Binding of a nanobody to a DUF1858 domain-containing protein

The target was a DUF1858 domain-containing protein from the Terrabacteria group.

Target sequence, possibly a single domain: MKKISLDDTIFKIVTAYPEIKEILFGLGFEDIIKPMMLKTAGKLMTLRKGSSFKKIELNAIVEEFKLHGFEIEE

Starting nanobody, numbered sequentially along the chain: QLQLVESGGGLVQAGGSLRLSCTASGSPDIMGWFRQGPGKEREFVAVIDTSDGSTYYVDSVKGRFTISRDNAKNTLYLQMNSLKSEDTAVYYCAAINFEGFKSFYWGKGTRVTVSS

The predicted pose of the binder on its target:
Amino acid sequence: MKKISLDDTIFKIVTAYPEIKEILFGLGFEDIIKPMMLKTAGKLMTLRKGSSFKKIELNAIVEEFKLHGFEIEE
Amino acid sequence: QLQLVESGGGLVQAGGSLRLSCTASGSPDIMGWFRQGPGKEREFVAVIDTSDGSTYYVDSVKGRFTISRDNAKNTLYLQMNSLKSEDTAVYYCAAINFEGFKSFYWGKGTRVTVSS
Repeated sequence: MKKISLDDTIFKIVTAYPEIKEILFGLGFEDIIKPMMLKTAGKLMTLRKGSSFKKIELNAIVEEFKLHGFEIEE
Repeated sequence: QLQLVESGGGLVQAGGSLRLSCTASGSPDIMGWFRQGPGKEREFVAVIDTSDGSTYYVDSVKGRFTISRDNAKNTLYLQMNSLKSEDTAVYYCAAINFEGFKSFYWGKGTRVTVSS
């Protein structure tokens, strides 16, 4: 079971599950997965913060991760 | 266009302390410090989220360096304690604004030399 939290850092979840880069790219989070951004902003950014900043519905992010076999913990 | 101006570099003896400052012309989402030592690539040092104050440090500076900011002055600080010769580098202030899809803004750097 692949479990992540909306409040985990992007760096943590991408490090644990590299396939998350492609999920994030498909959701429109193109900048954060670039190597320099991931190593800096990604150590502080979360899915919840990214949803608010990019104005992408949190529910849409959750559903996309579920489609890829992830369980989202609140 | 965000502008970053560093200051506070200098010569200091090993074991000493130094505080770097970086004044930003705006309010970036994330600020941080990088450094480039002689013959080395630029490396990450520390980063702070300006909205909630959360921080992250490279392992080699944990416990010795503290990143902070002064909201009233739009100023980022790096307090460097227990300095080692390995800390000799040009230190660069960096800022990230997510709005508008611009990734990084860099200062021109301030030189820190740690002598034994």

All structures and binding effects described here were predicted by a model, and experiments might show otherwise.

The first candidate carried I30L, and the predicted binding verdict was neutral. Binder I30 had rested against target A41, but the leucine could not be placed reliably, so whether it kept that contact was unclear. The starting design remained the incumbent, the best design so far and the basis for the next candidate.

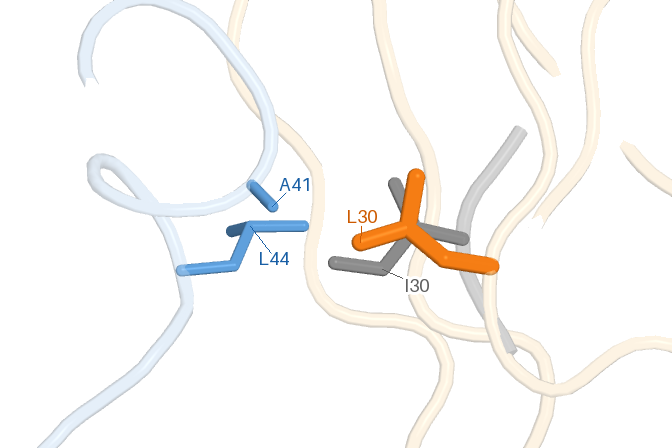
I30L is shown near target A41 and L44, with the old side chain gray, the new one orange and target residues blue. Each close-up shows one of several predicted models, with close polar atoms joined by dashes; some don't hold up in repeat predictions, and the text doesn't count them.

D49Q/F104M in the binder was expected to leave affinity about intact. Binder Q49 replaced a salt bridge to target K49 with a hydrogen bond and packing against the same lysine. Binder M104 kept the phenylalanine's contact with target M36 and exchanged M37 for T40. Both positions retained chemically suitable partners, which may explain the tie. Neither mutation was kept.

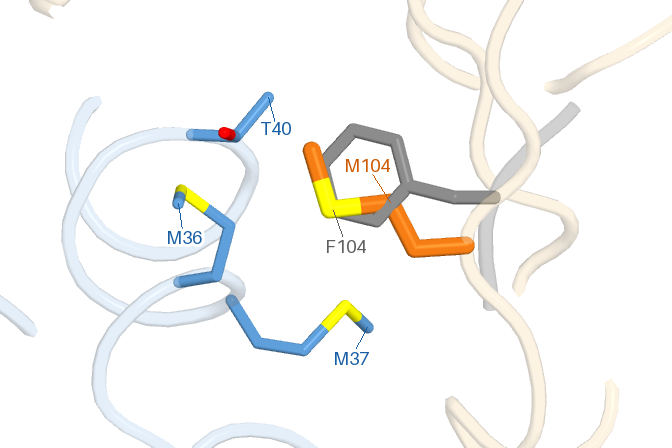
F104M is shown with target M36, M37 and T40.

With I96D in place, the target was predicted to be engaged worse than by the incumbent. Binder I96 had lain against target M37 and A41, whereas the aspartate's position was uncertain. Burying a carboxylate beside these nonpolar residues would probably cost hydration without supplying a compensating charge.

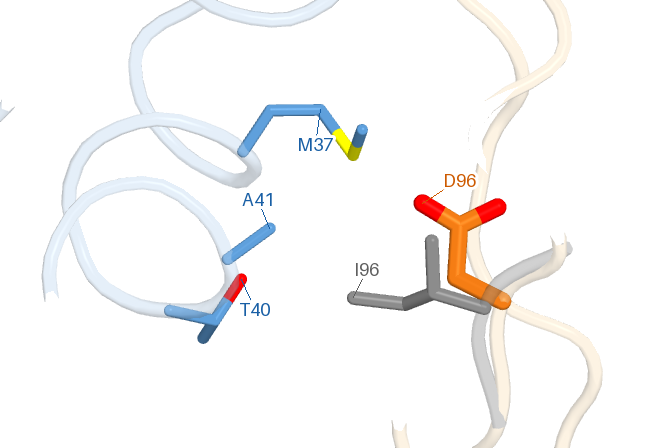
I96D is overlaid on the earlier pose beside target M37, T40 and A41.

With V47A/I96L, computed binding came out weaker than for the incumbent. Binder V47 had contacted target L44, and binder I96 had met target M37 and A41. Neither replacement could be located with confidence. Alanine's shorter reach or leucine's different branching could have spoiled the fit, but the effects were not separated.

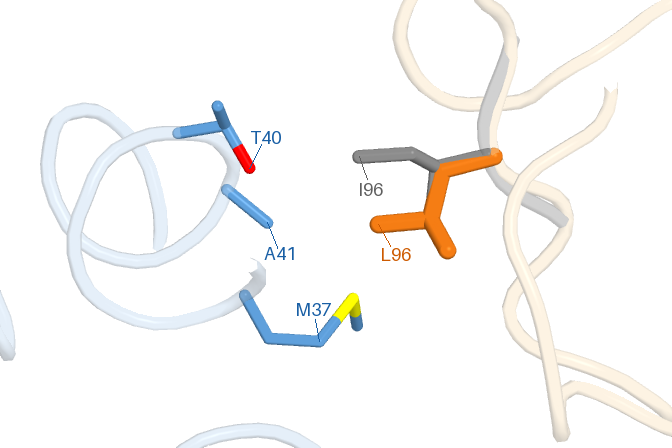
I96L is overlaid on the earlier pose beside target M37, T40 and A41.

The complex with the binder bearing I48T was predicted to be about as tight as the incumbent's. Isoleucine and threonine both merely grazed target L44, so the added polarity presumably had little to disturb. The mutation was set aside.

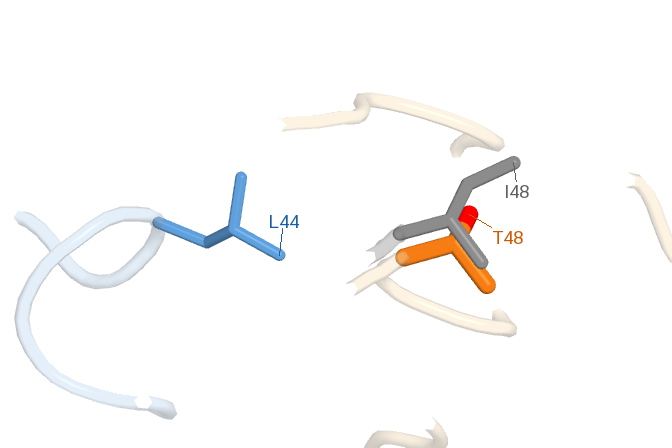
I48T is shown with target L44.

For S54F/Y56E, the predicted verdict was unfavorable. Binder S54 had brushed target L44 and K49, while binder Y56 had leaned on target K43. The new side chains had no dependable placement. Glutamate could in principle pair with a lysine, but losing the tyrosine ring or crowding position 54 may have outweighed any attraction.

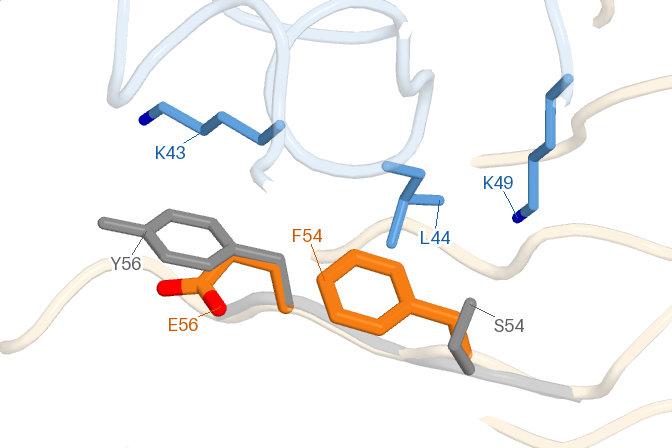
S54F/Y56E is overlaid on the earlier pose beside target K43, L44 and K49.

D49W in the binder was expected to lower affinity. It removed the aspartate that formed a salt bridge with target K49, and the tryptophan's position was unresolved. Since glutamine had been tolerated here alongside F104M, excess bulk or the loss of a hydrogen-bond acceptor seemed a likelier cause than loss of charge alone.

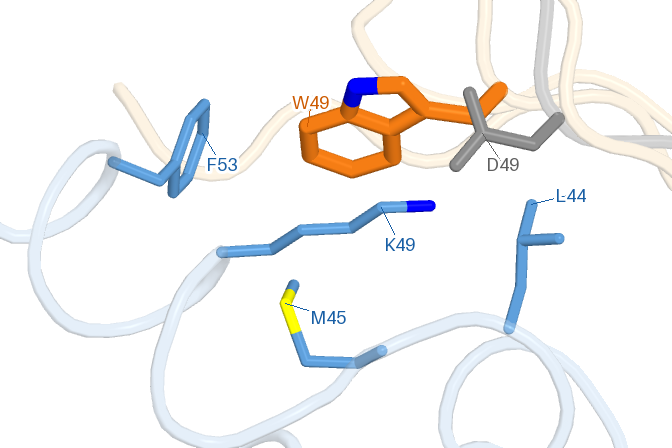
D49W is shown with target L44, M45, K49 and F53.

With I30T/F104Y in place, modelled engagement of the target was worse than the incumbent's. Binder I30 had touched target A41, and binder F104 had covered target M36 and M37. Neither new residue was placed securely. Each brought a hydroxyl to a nonpolar contact, a plausible penalty that could not be assigned to either alone.

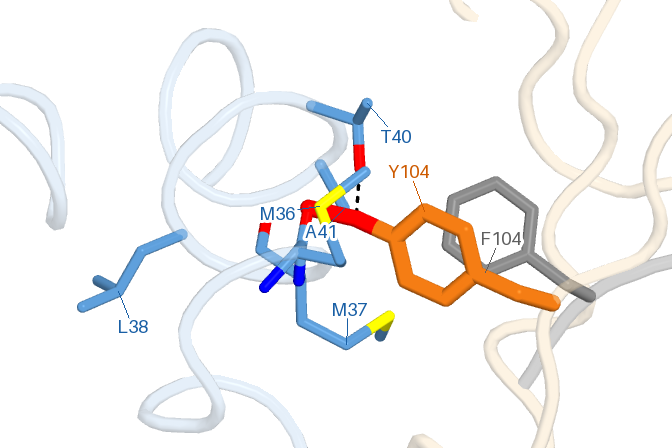
F104Y is shown with target M36, M37, L38, T40 and A41.

With F104W, predicted binding came out far stronger than for the incumbent. Where the phenylalanine had met target M36 and M37, the tryptophan packed against M37 and T40 and formed a hydrogen bond to T40. An indole combines a broad nonpolar face with an NH donor, which probably suited this pairing of methionine and threonine. The gain came even though binder I30 lost target A41 and binder F98 lost target M37 and A41. This candidate became the incumbent.

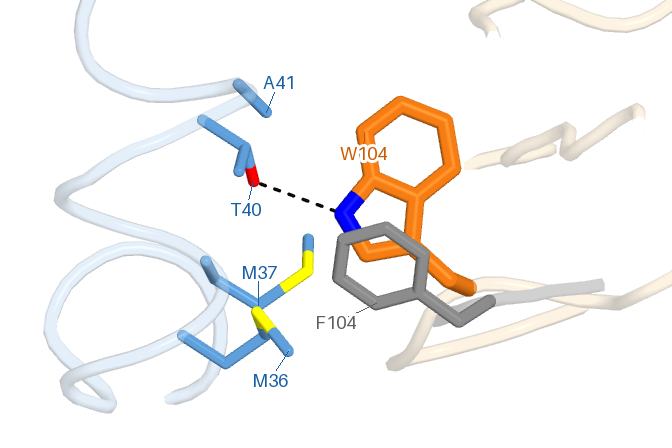
F104W is shown with target M36, M37, T40 and A41.

The complex formed after adding D29L was predicted to be tighter than the incumbent's. Both residues lay against target F53, but leucine probably made a better neighbor for an aromatic ring than a charged aspartate did. Other contacts shifted too and may have contributed: binder F101 gained target I32, A41 and M45, while binder Y56 lost target L44 and binder F98 lost target M45. D29L was carried forward with F104W.

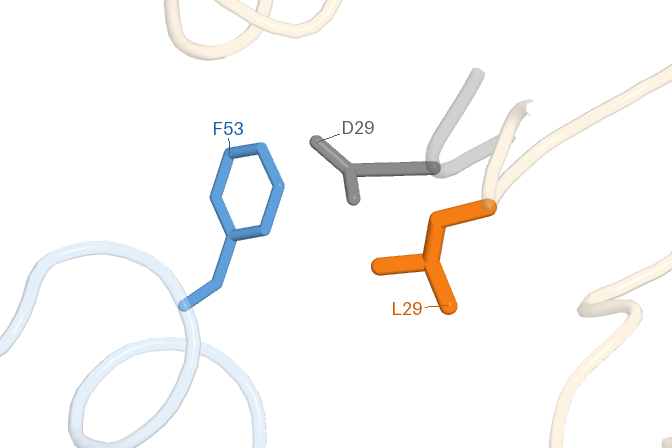
D29L is shown with target F53.

For F101L/W104H, the computed verdict was strongly unfavorable. Binder F101 had spanned target I32, M37, A41, M45 and F53, whereas leucine made no lasting contact. Binder H104 formed a hydrogen bond to target D31 in place of the tryptophan's contacts with target M37 and T40. Binder I30 regained target A41 and binder F98 reached target I32 and M45, apparently too little to replace two large aromatic side chains. Each mutation's share of the loss was unknown.

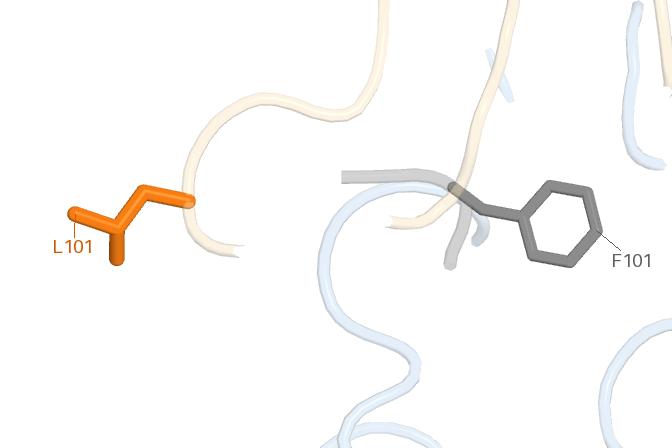
F101L is shown with the old binder overlaid on the new pose and no target residue near enough to draw.

P28A/I30F in the binder was expected to raise affinity. Binder I30 had by then only skimmed target M45, but F30 settled against target A41, L44 and M45, and binder Y56 recovered target L44. Position 28 made no persistent contact before or after. Fuller coverage of the hydrophobic surface by the ring was the likelier explanation, although removing proline could have altered the loop. Both mutations entered the incumbent.

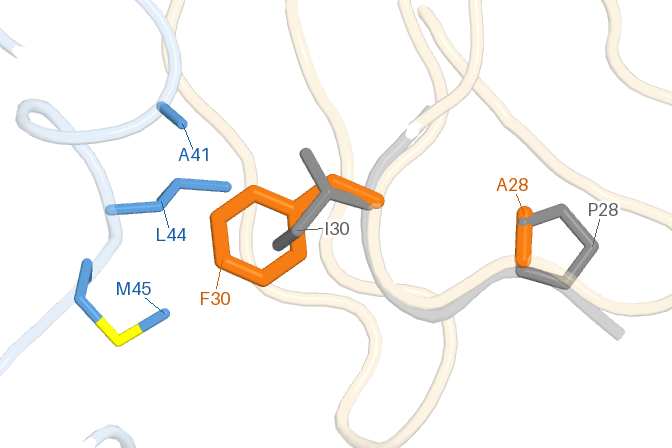
P28A/I30F is shown with target A41, L44 and M45.

With S51G in place, the target was predicted to be engaged about as well as by the incumbent. Neither serine nor glycine contacted it consistently, and a new contact between binder F101 and target D31 brought no evident advantage. The incumbent stood.

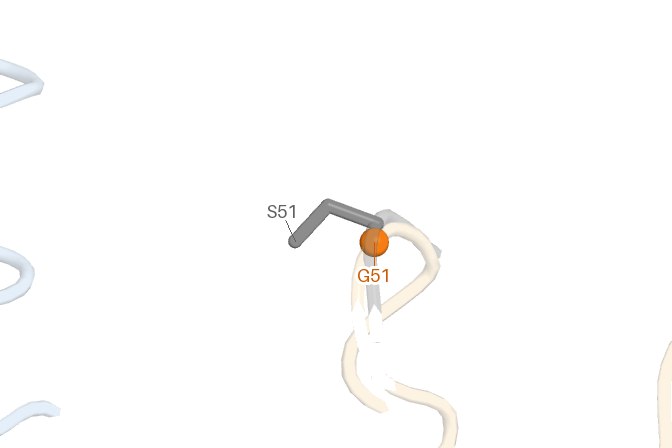
S51G is shown with no target residue near enough to draw.

With E99S/F101Y, modelled binding came out about equal to the incumbent's. Binder S99 lost the glutamate's glancing contact with target F53, and binder Y101 did not hold the hydrophobic patch that phenylalanine had occupied. Binder F98, however, gained target D31, I32 and M37, suggesting that a nearby ring could stand in. The pair was not adopted.

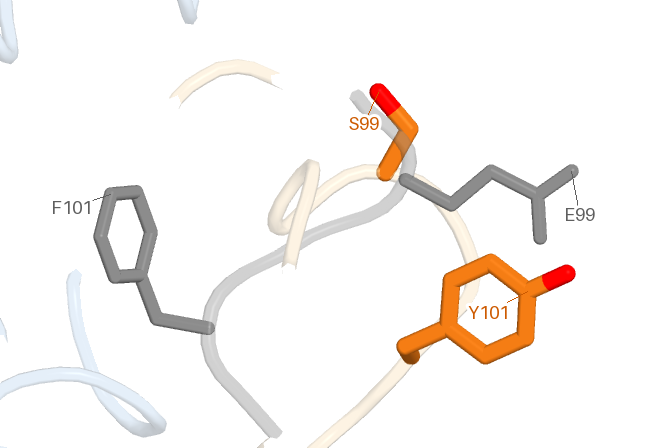
E99S/F101Y is shown with the old binder overlaid on the new pose and no target residue near enough to draw.

The complex with the binder bearing Y56D/G100Y was predicted to be looser than the incumbent's. Binder Y56 had hydrogen-bonded to target K43 and packed against K43 and L44. Aspartate still touched target K43 and formed a salt bridge with it, but no longer reached L44. Binder G100 had grazed target F53, and its replacement found no stable contact. Binder S54 also lost a hydrogen bond to target K49, while binder K102 gained packing against target D31. The new charge pair apparently failed to offset the losses, though either mutation could have been responsible.

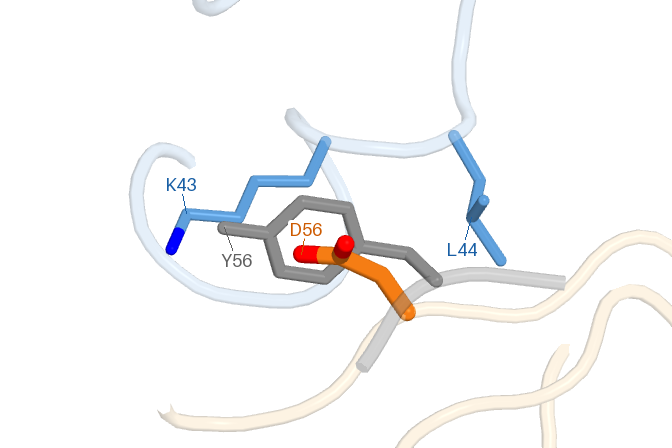
Y56D is shown with target K43 and L44.

For F30Y/F101Y, the predicted verdict was neutral. Binder Y30 preserved the contacts with target A41, L44 and M45. Binder Y101 again disengaged, and binder F98 may again have compensated, this time at target D31, M37 and F53. Binder F34 lost target M36, and binder S54 lost its hydrogen bond to target K49. The incumbent was retained.

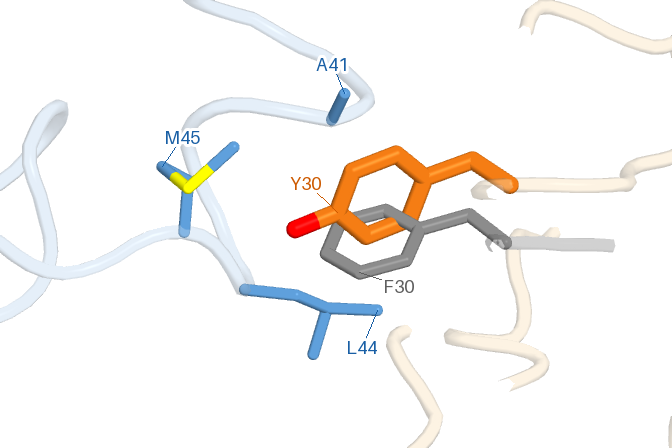
F30Y is shown with target A41, L44 and M45.

K102Q in the binder was expected to leave affinity essentially unchanged. A salt bridge to target D31 gave way to simple packing, binder F98 gained target F53, and binder F101 lost target I32, M37 and A41. The contacts did not readily explain why these losses were tolerated. The mutation was not kept.

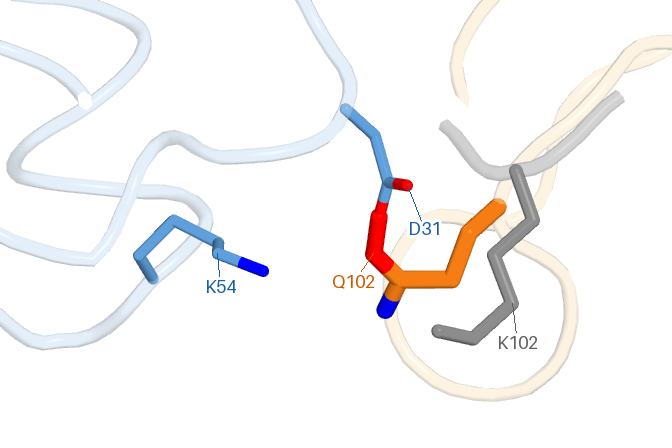
K102Q is shown with target D31 and K54.

The best design overall carried P28A/D29L/I30F/F104W. It was predicted to bind far better than the starting nanobody, with moderate confidence in the modelled interface.

Final sequence: QLQLVESGGGLVQAGGSLRLSCTASGSALFMGWFRQGPGKEREFVAVIDTSDGSTYYVDSVKGRFTISRDNAKNTLYLQMNSLKSEDTAVYYCAAINFEGFKSWYWGKGTRVTVSS

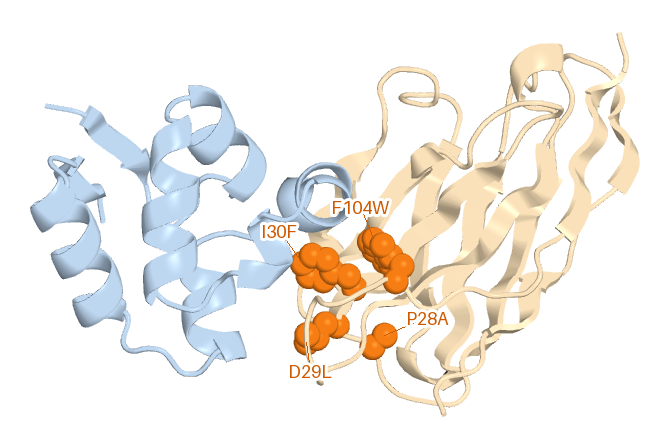
The final complex is shown with the target pale blue, the binder pale orange and the side chains that differ from the start as orange spheres.

The predictions favored a binder that covered the target's largely helical hydrophobic surface with broad side chains. The clearest preferences were tryptophan at binder position 104, against target M37, T40 and A41, and leucine over aspartate at binder position 29, against target F53. An aromatic ring at binder position 30, introduced together with P28A, covered target A41, L44 and M45. Binder F101 spread across the same hydrophobic region, although binder F98 seemed able to substitute in some candidates. Binder F34, F44, V47, I96 and W106 completed the packing.

For the target's lysines, the predictions favored polar partners: binder D49, D52 and S54 for target K49, and binder Y56 for target K43. The salt bridge from binder K102 to target D31 appeared dispensable. Changes to avoid in the binder were aspartate at 96, tryptophan at 49 and, above all, shrinking 101 and 104 together. Paired mutations also argued, less directly, against acidic replacements for Y56, and against V47A/I96L and I30T/F104Y.